The target was a ribosomal protein eL8/eL30/eS12/Gadd45 domain-containing protein.

Target sequence: MRSGKVALGLKQTVKNLRANKAKMIIIASNTPALTKSEIEYYSMLAKTPVHHFAGSNNDLGTACGKYFRVSVLAVLDAGDSDILRSTAE

Starting minibinder sequence: SNPEEALLTPAERRRKIRLEIAIIPLIIAVVIVLMEPKEYSPAEIREYIRRIDRMIRRIDRAMPRDRQLQLLKRMLQKLKRELEAILAN

This is the structural model for those sequences.
């Protein structure tokens, strides 16, 4: 599985939303309300759809093939190169 | 949170979670194919299209009126069109 296809966790999700690199956000049902509000805010600005996963962060982690809990993730766009924001790397 | 999710019976919620656990890995796998299409044969791409079609039918049979699953179905349909575009070229 190639890296950079999915960003896991709040920090990475916000980073990718602010960069307009997220195709879709998935958020687990047991995510704290403040966290949900923050993600919804950035998703609204980026015009990125948010899927409210019915299961817990344990279930979402399992769905991602991970052994750890995942509360929030971003599915990244196929064109995830940083072309438009060609900052020095 | 989604108010319509709060209306699900426990059995309906479990059914939705099982579907989402199957749908999310498929979405992730297809996004990986779309990022590196030359790494996949046309036969592999056609198999992903068939998996998307089966999943769409599964959603429509099991929970046709669930708003969140219908949004995931639309994402699957979009991904299918992108895969078909690869095969056409």
């Amino acid at each position: 599985m190639r890296s950079g296809k999915v960003a896991l966790g709040l920090k990475q999700t916000v980073k990718n939303l602010r960069a307009n690199k997220a195709k879709m956000i998935i958020i687990a049902s047991n995510t704290p309300a403040l966290t949900k509000s923050e993600i919804e805010y950035y998703s609204m600005l980026a015009k990125t759809p948010v899927h409210h996963f019915a299961g817990s962060n344990n279930d979402l982690g399992t769905a991602c093939g991970k052994y750890f809990r995942v509360s929030v993730l971003a599915v990244l766009d196929a064109g995830d190169s940083d072309i438009l924001r060609s900052t020095a790397e | 949170s989604n108010p319509e999710e709060a209306l699900l019976t426990p059995a309906e919620r479990r059914r939705k979670i099982r579907l989402e656990i199957a749908i999310i890995p498929l979405i992730i796998a297809v996004v990986i194919v779309l990022m590196e299409p030359k790494e996949y044969s046309p036969a592999e791409i056609r198999e992903y299209i068939r998996r998307i079609d089966r999943m769409i039918r599964r959603i429509d049979r099991a929970m046709p009126r669930d708003r969140q699953l219908q949004l995931l179905k639309r994402m699957l349909q979009k991904l299918k069109r992108e895969l078909e575009a690869i095969l056409a070229n």

All complexes were modelled, and the binding outcomes drawn from them were predictions rather than measurements.

## Variant 1: K16H

When K16H was made, recognition of the target was predicted to deteriorate, and the starting design remained the template. Lys16, in binder helix 2, had rested against Ala54 in a target loop. The variant could not be placed reliably on the target, possibly because the shorter, stiffer histidine could not reproduce the contact made by lysine's long chain.

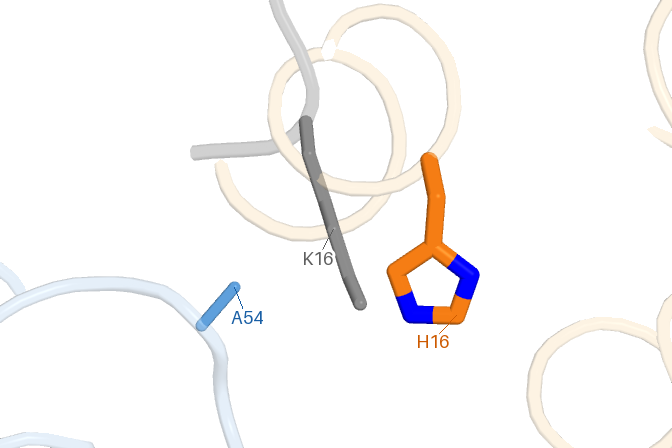
K16H beside target Ala54, with the old side chain in gray, the new one in orange and the target in blue. These views use one predicted model apiece and draw its polar contacts as dashes; some don't hold up in repeat predictions, and the text doesn't count them.

## Variant 2: E20Q

With E20Q, the design ranked below the template in predicted binding and was set aside. Glu20 of binder helix 2 had hydrogen-bonded to target His51 and the Ala54 backbone while lying against Phe53 and Ala54. Glutamine gave no dependable binding geometry despite its similar size, which suggested that the charged carboxylate mattered to these hydrogen bonds.

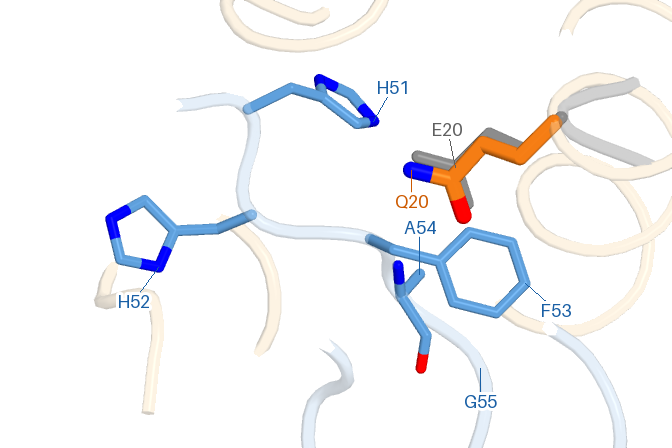
E20Q, with the variant superimposed on the earlier design's pose, near target His51, Phe53 and Ala54.

## Variant 3: I21E

The I21E variant was set against the template, and its computed binding was inferior, so Ile21 was retained. This helix 2 residue had made a nonpolar contact with target Phe53, whereas the variant's position on the target was uncertain. The cost of partly burying a charge beside an aromatic ring was a plausible cause.

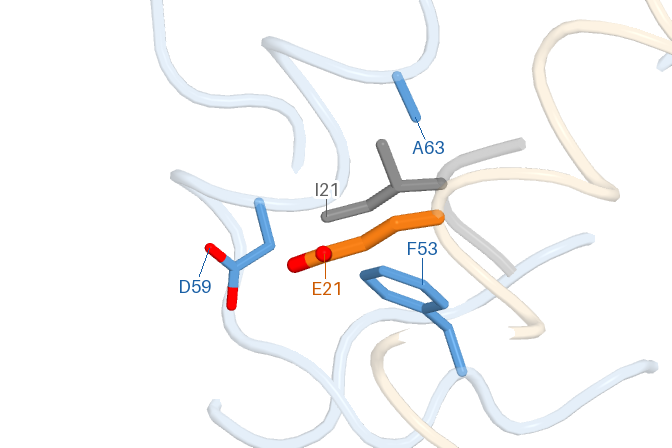
I21E with target Phe53, Asp59 and Ala63.

## Variant 4: P25R

Once P25R was made, predicted recognition improved greatly, and the variant became the template. Pro25 of binder helix 2 had touched Ala63 in a target helix. Arginine kept that contact and added a hydrogen bond to the backbone of target Thr62. Elsewhere, binder Ile21 reached target Ala63, and the backbone of binder Gln68 hydrogen-bonded to target His51. The gain may have reflected both arginine's reach and the removal of a proline, which disrupts backbone hydrogen bonding within a helix.

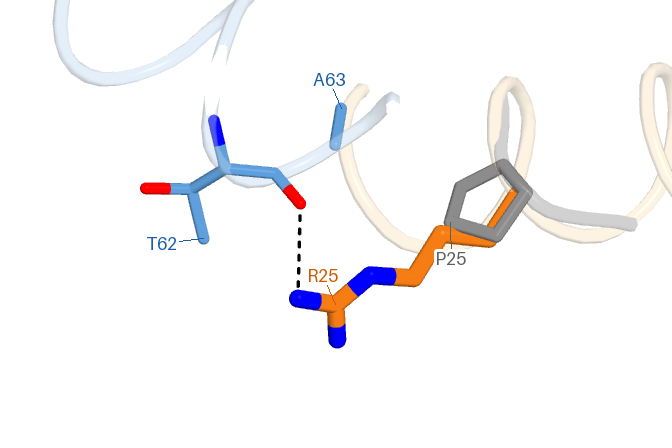
P25R beside target Thr62 and Ala63.

## Variant 5: E5D

With E5D, the design ranked above the template in expected binding, and the replacement was carried forward. Glu5 of binder helix 1 had leaned on target Ala54 and hydrogen-bonded to its backbone, while the shorter aspartate only grazed it. Binder Glu36 gained a packing contact with target Arg2, perhaps through a small shift in the complex. The reduced contact at position 5 did not itself explain the improvement.

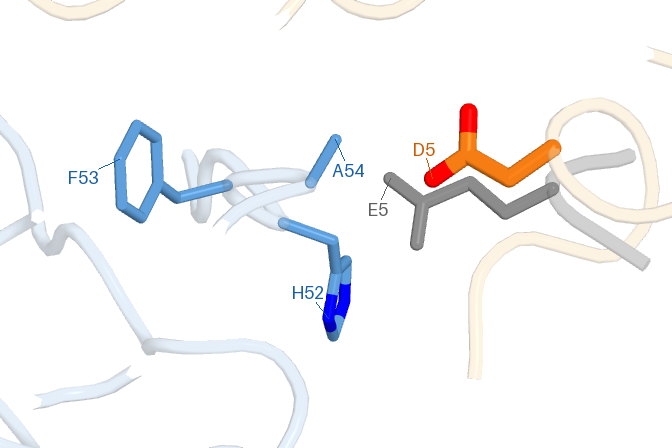
E5D near target His52, Phe53 and Ala54.

## Variant 6: I17R

Set against the template, the I17R variant proved far inferior in modelled binding and was dropped. Ile17 of binder helix 2 had covered target loop residues Ala54 and Gly55 along with Asp59 in the following helix. Although arginine could in principle pair with that aspartate, no reliable complex emerged. A compact nonpolar side chain probably fitted this surface better than a long, charged one.

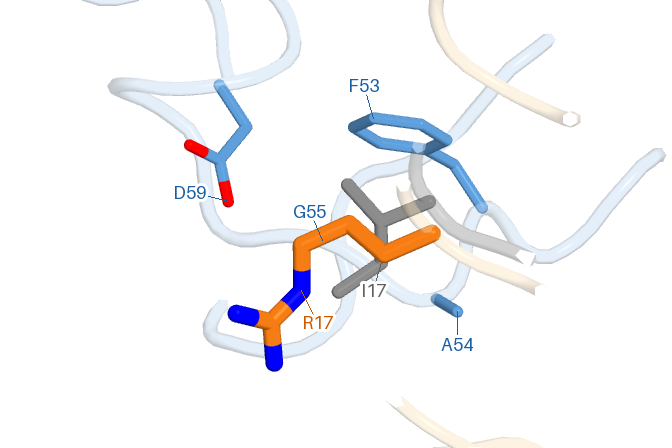
I17R with target Phe53, Ala54, Gly55 and Asp59.

## Variant 7: M75F

After M75F was made, recognition was predicted to continue essentially unaltered, and the template kept methionine. Met75 of binder helix 4 had lain against target strand residues Lys23 and Met24. Phenylalanine preserved these contacts and also reached target Val75. The site thus appeared to accept either hydrophobic side chain, with no evident benefit from the added contact.

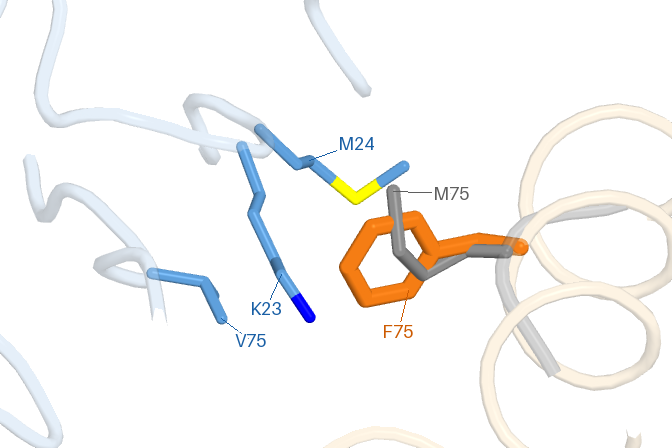
M75F beside target Lys23, Met24 and Val75.

## Variant 8: R25Y

With R25Y, predicted binding fell far below that of the template, so Arg25 stayed. Tyrosine still met target Ala63 but lacked the hydrogen bond to the Thr62 backbone, and binder Glu36 lost its packing and salt bridge with target Arg2. New contacts from binder Ile21 to target Asp59 and binder Ile24 to target Leu60 did not compensate. Since tyrosine also avoided proline's effect on a helix, arginine's advantage probably rested at least partly on its own hydrogen bond.

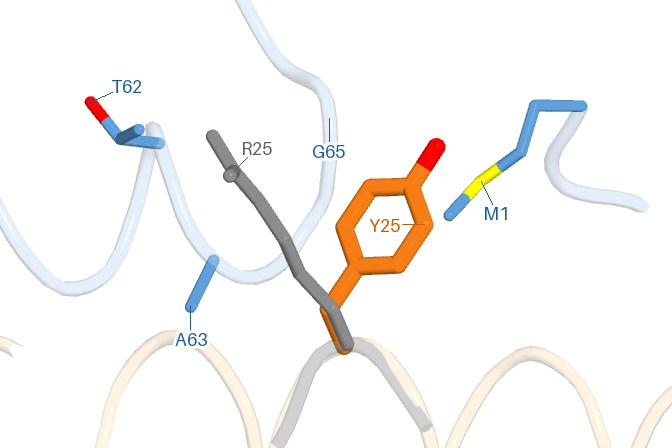
R25Y with target Thr62, Ala63 and Gly65.

## Variant 9: Q68Y

The Q68Y variant was compared with the template, found far inferior in computed binding, and discarded. The side chain of Gln68, in binder helix 4, had hydrogen-bonded to His51 and the His52 backbone on a target strand. Tyrosine lost those bonds, although its own backbone still bonded to His51 and it still touched His52. Binder Ile28 also parted from target Val6, and binder Glu36 from target Arg2. The bulky ring seemed a poor substitute for an amide able to both donate and accept hydrogen bonds.

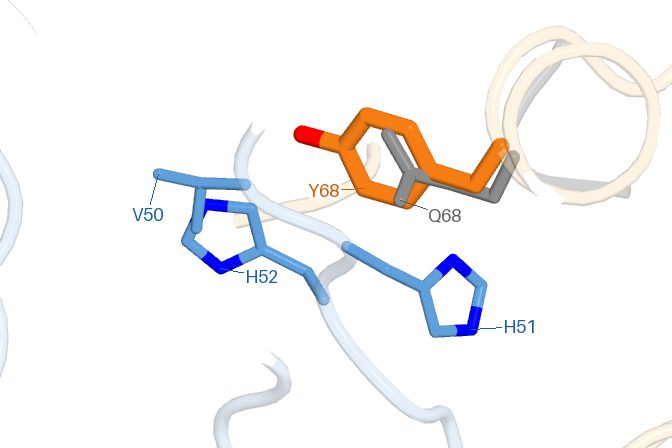
Q68Y beside target Val50, His51 and His52.

## Variant 10: Q68I

When Q68I was made, predicted recognition deteriorated sharply, and Gln68 was again retained. The variant had no well-defined placement on the target. Isoleucine's side chain cannot hydrogen-bond to target His51 or His52, so the result, taken with Q68Y, pointed to loss of the amide, more than to bulk alone, as the likely problem.

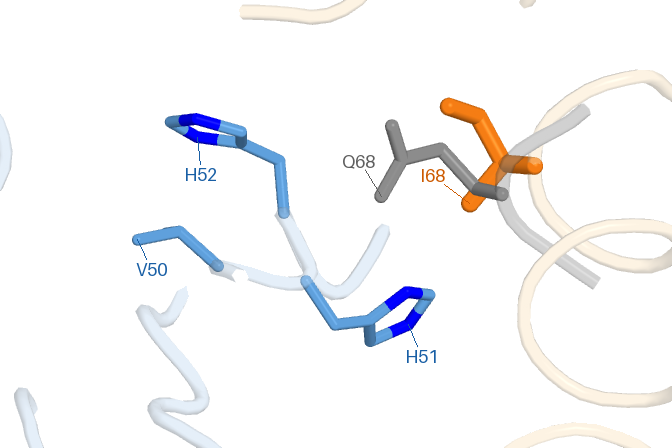
Q68I beside target Val50, His51 and His52.

## Variant 11: E36N

With E36N, the design ranked alongside the template in predicted binding and was not adopted. Glu36, in a binder loop, had rested against target Arg2 and formed a salt bridge with it, whereas asparagine made no persistent target contact. The ion pair apparently contributed little, which also made its loss an unlikely main cause of the R25Y and Q68Y outcomes.

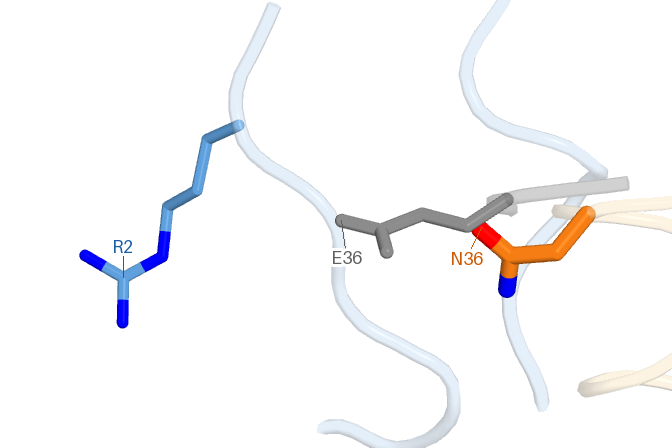
E36N near target Arg2.

## Variant 12: I32G

Measured against the template only by prediction, the I32G variant showed superior binding and became the new template. Ile32 of binder helix 2 had merely brushed target Arg2, and glycine made similarly marginal contact with target Lys5. Binder Glu20 gained packing against target Ala54 and binder Ile28 against target Lys5, while binder Glu36 lost its packing with Arg2. Removing the side chain may have let the helix settle more favorably, despite glycine's low helix propensity.

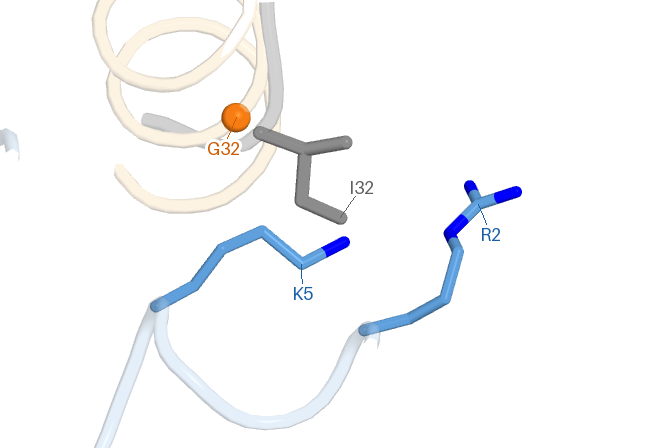
I32G with target Arg2 and Lys5.

## Variant 13: L72Y

Once L72Y was made, recognition was predicted to worsen, and the template was unchanged. Leu72 of binder helix 4 had sat against target Met24 and His51. Tyrosine kept these contacts and added a hydrogen bond to His51, but the backbone of binder Gln68 lost its bond to that histidine, and binder Glu20 lost its packing with target Ala54. The larger ring probably disturbed neighboring interactions worth more than the new bond.

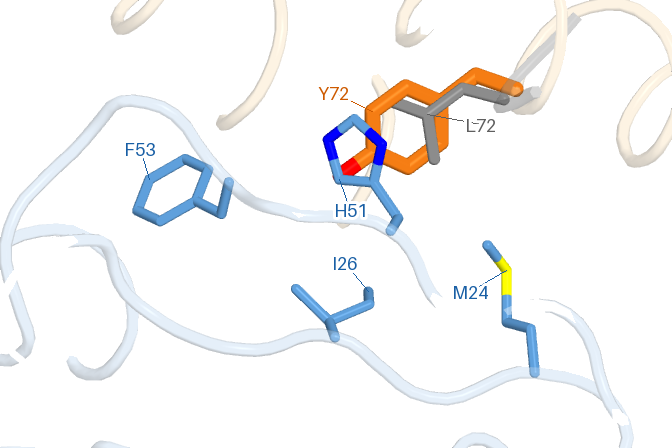
L72Y among target Met24, Ile26, His51 and Phe53.

## Variant 14: A43R

With A43R, expected binding was about level with that of the template, and alanine was kept. Neither residue at this position in binder helix 3 made lasting contact with the target, consistent with the neutral outcome. Packing between binder Glu20 and target Ala54 was lost without apparent cost.

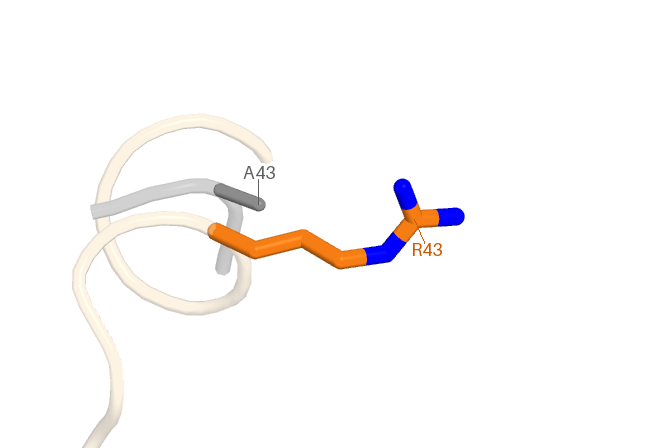
A43R, with no target residue near enough to be drawn.

## Variant 15: E82D

The E82D variant was set against the template, and its computed binding was practically indistinguishable, so Glu82 remained. At this position in binder helix 4, either acid formed a salt bridge with target Lys23. The flexible lysine presumably accommodated the shorter side chain.

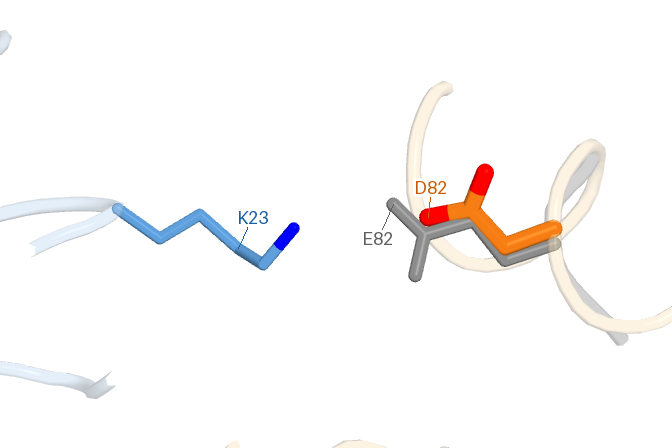
E82D beside target Lys23.

## Variant 16: E20D

When E20D was made, modelled recognition continued much as before, and the replacement was not carried forward. Aspartate gave up packing against target Ala54 but kept the Phe53 contact and the hydrogen bonds to His51 and the Ala54 backbone. Together with E20Q, this suggested that the carboxylate mattered more than side-chain length.

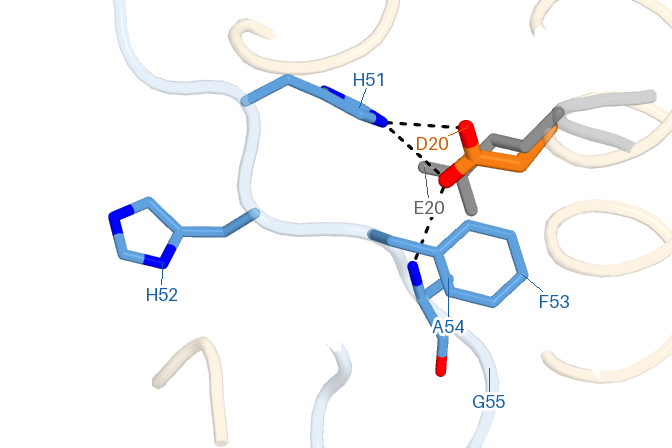
E20D near target His51, Phe53 and Ala54.

## The resulting design

The best design overall carried E5D/P25R/I32G and ranked far above the starting design in predicted binding, with a confidently modelled interface.

Final sequence: SNPEDALLTPAERRRKIRLEIAIIRLIIAVVGVLMEPKEYSPAEIREYIRRIDRMIRRIDRAMPRDRQLQLLKRMLQKLKRELEAILAN

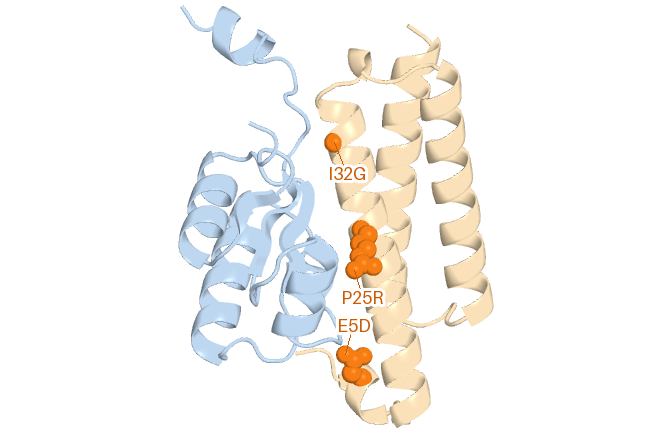
The final complex, with the target in pale blue, the binder in pale orange and side chains differing from the start as orange spheres.

## What the predictions favored

The predictions favored a largely nonpolar face on binder helices 2 and 4, supported by specific hydrogen bonds. On helix 2, Ile17, Ile21 and Ile24 covered the target surface around Phe53, Ala54 and Ala63. Binder Ile27, Ile28, Val31 and Met35, which were not varied, extended this face toward target Lys5, Val6, Val75 and Leu76. On helix 4, leucine was preferred at position 72, against target Met24 and His51, while position 75 accepted methionine or phenylalanine.

The favored polar groups were a carboxylate at binder position 20 for target His51 and the Ala54 backbone, arginine at 25 for the Thr62 backbone, and glutamine at 68 for His51 and the His52 backbone. Either acid served at binder position 82, opposite target Lys23. At the margins, the smaller binder residues Asp5 and Gly32 were preferred, for less certain reasons.

The predictions disfavored arginine at binder position 17, glutamate at 21, histidine at 16, glutamine at 20, proline or tyrosine at 25, tyrosine or isoleucine at 68, and tyrosine at 72. More generally, they argued against placing charge in the nonpolar patch or trading established hydrogen bonds for added bulk.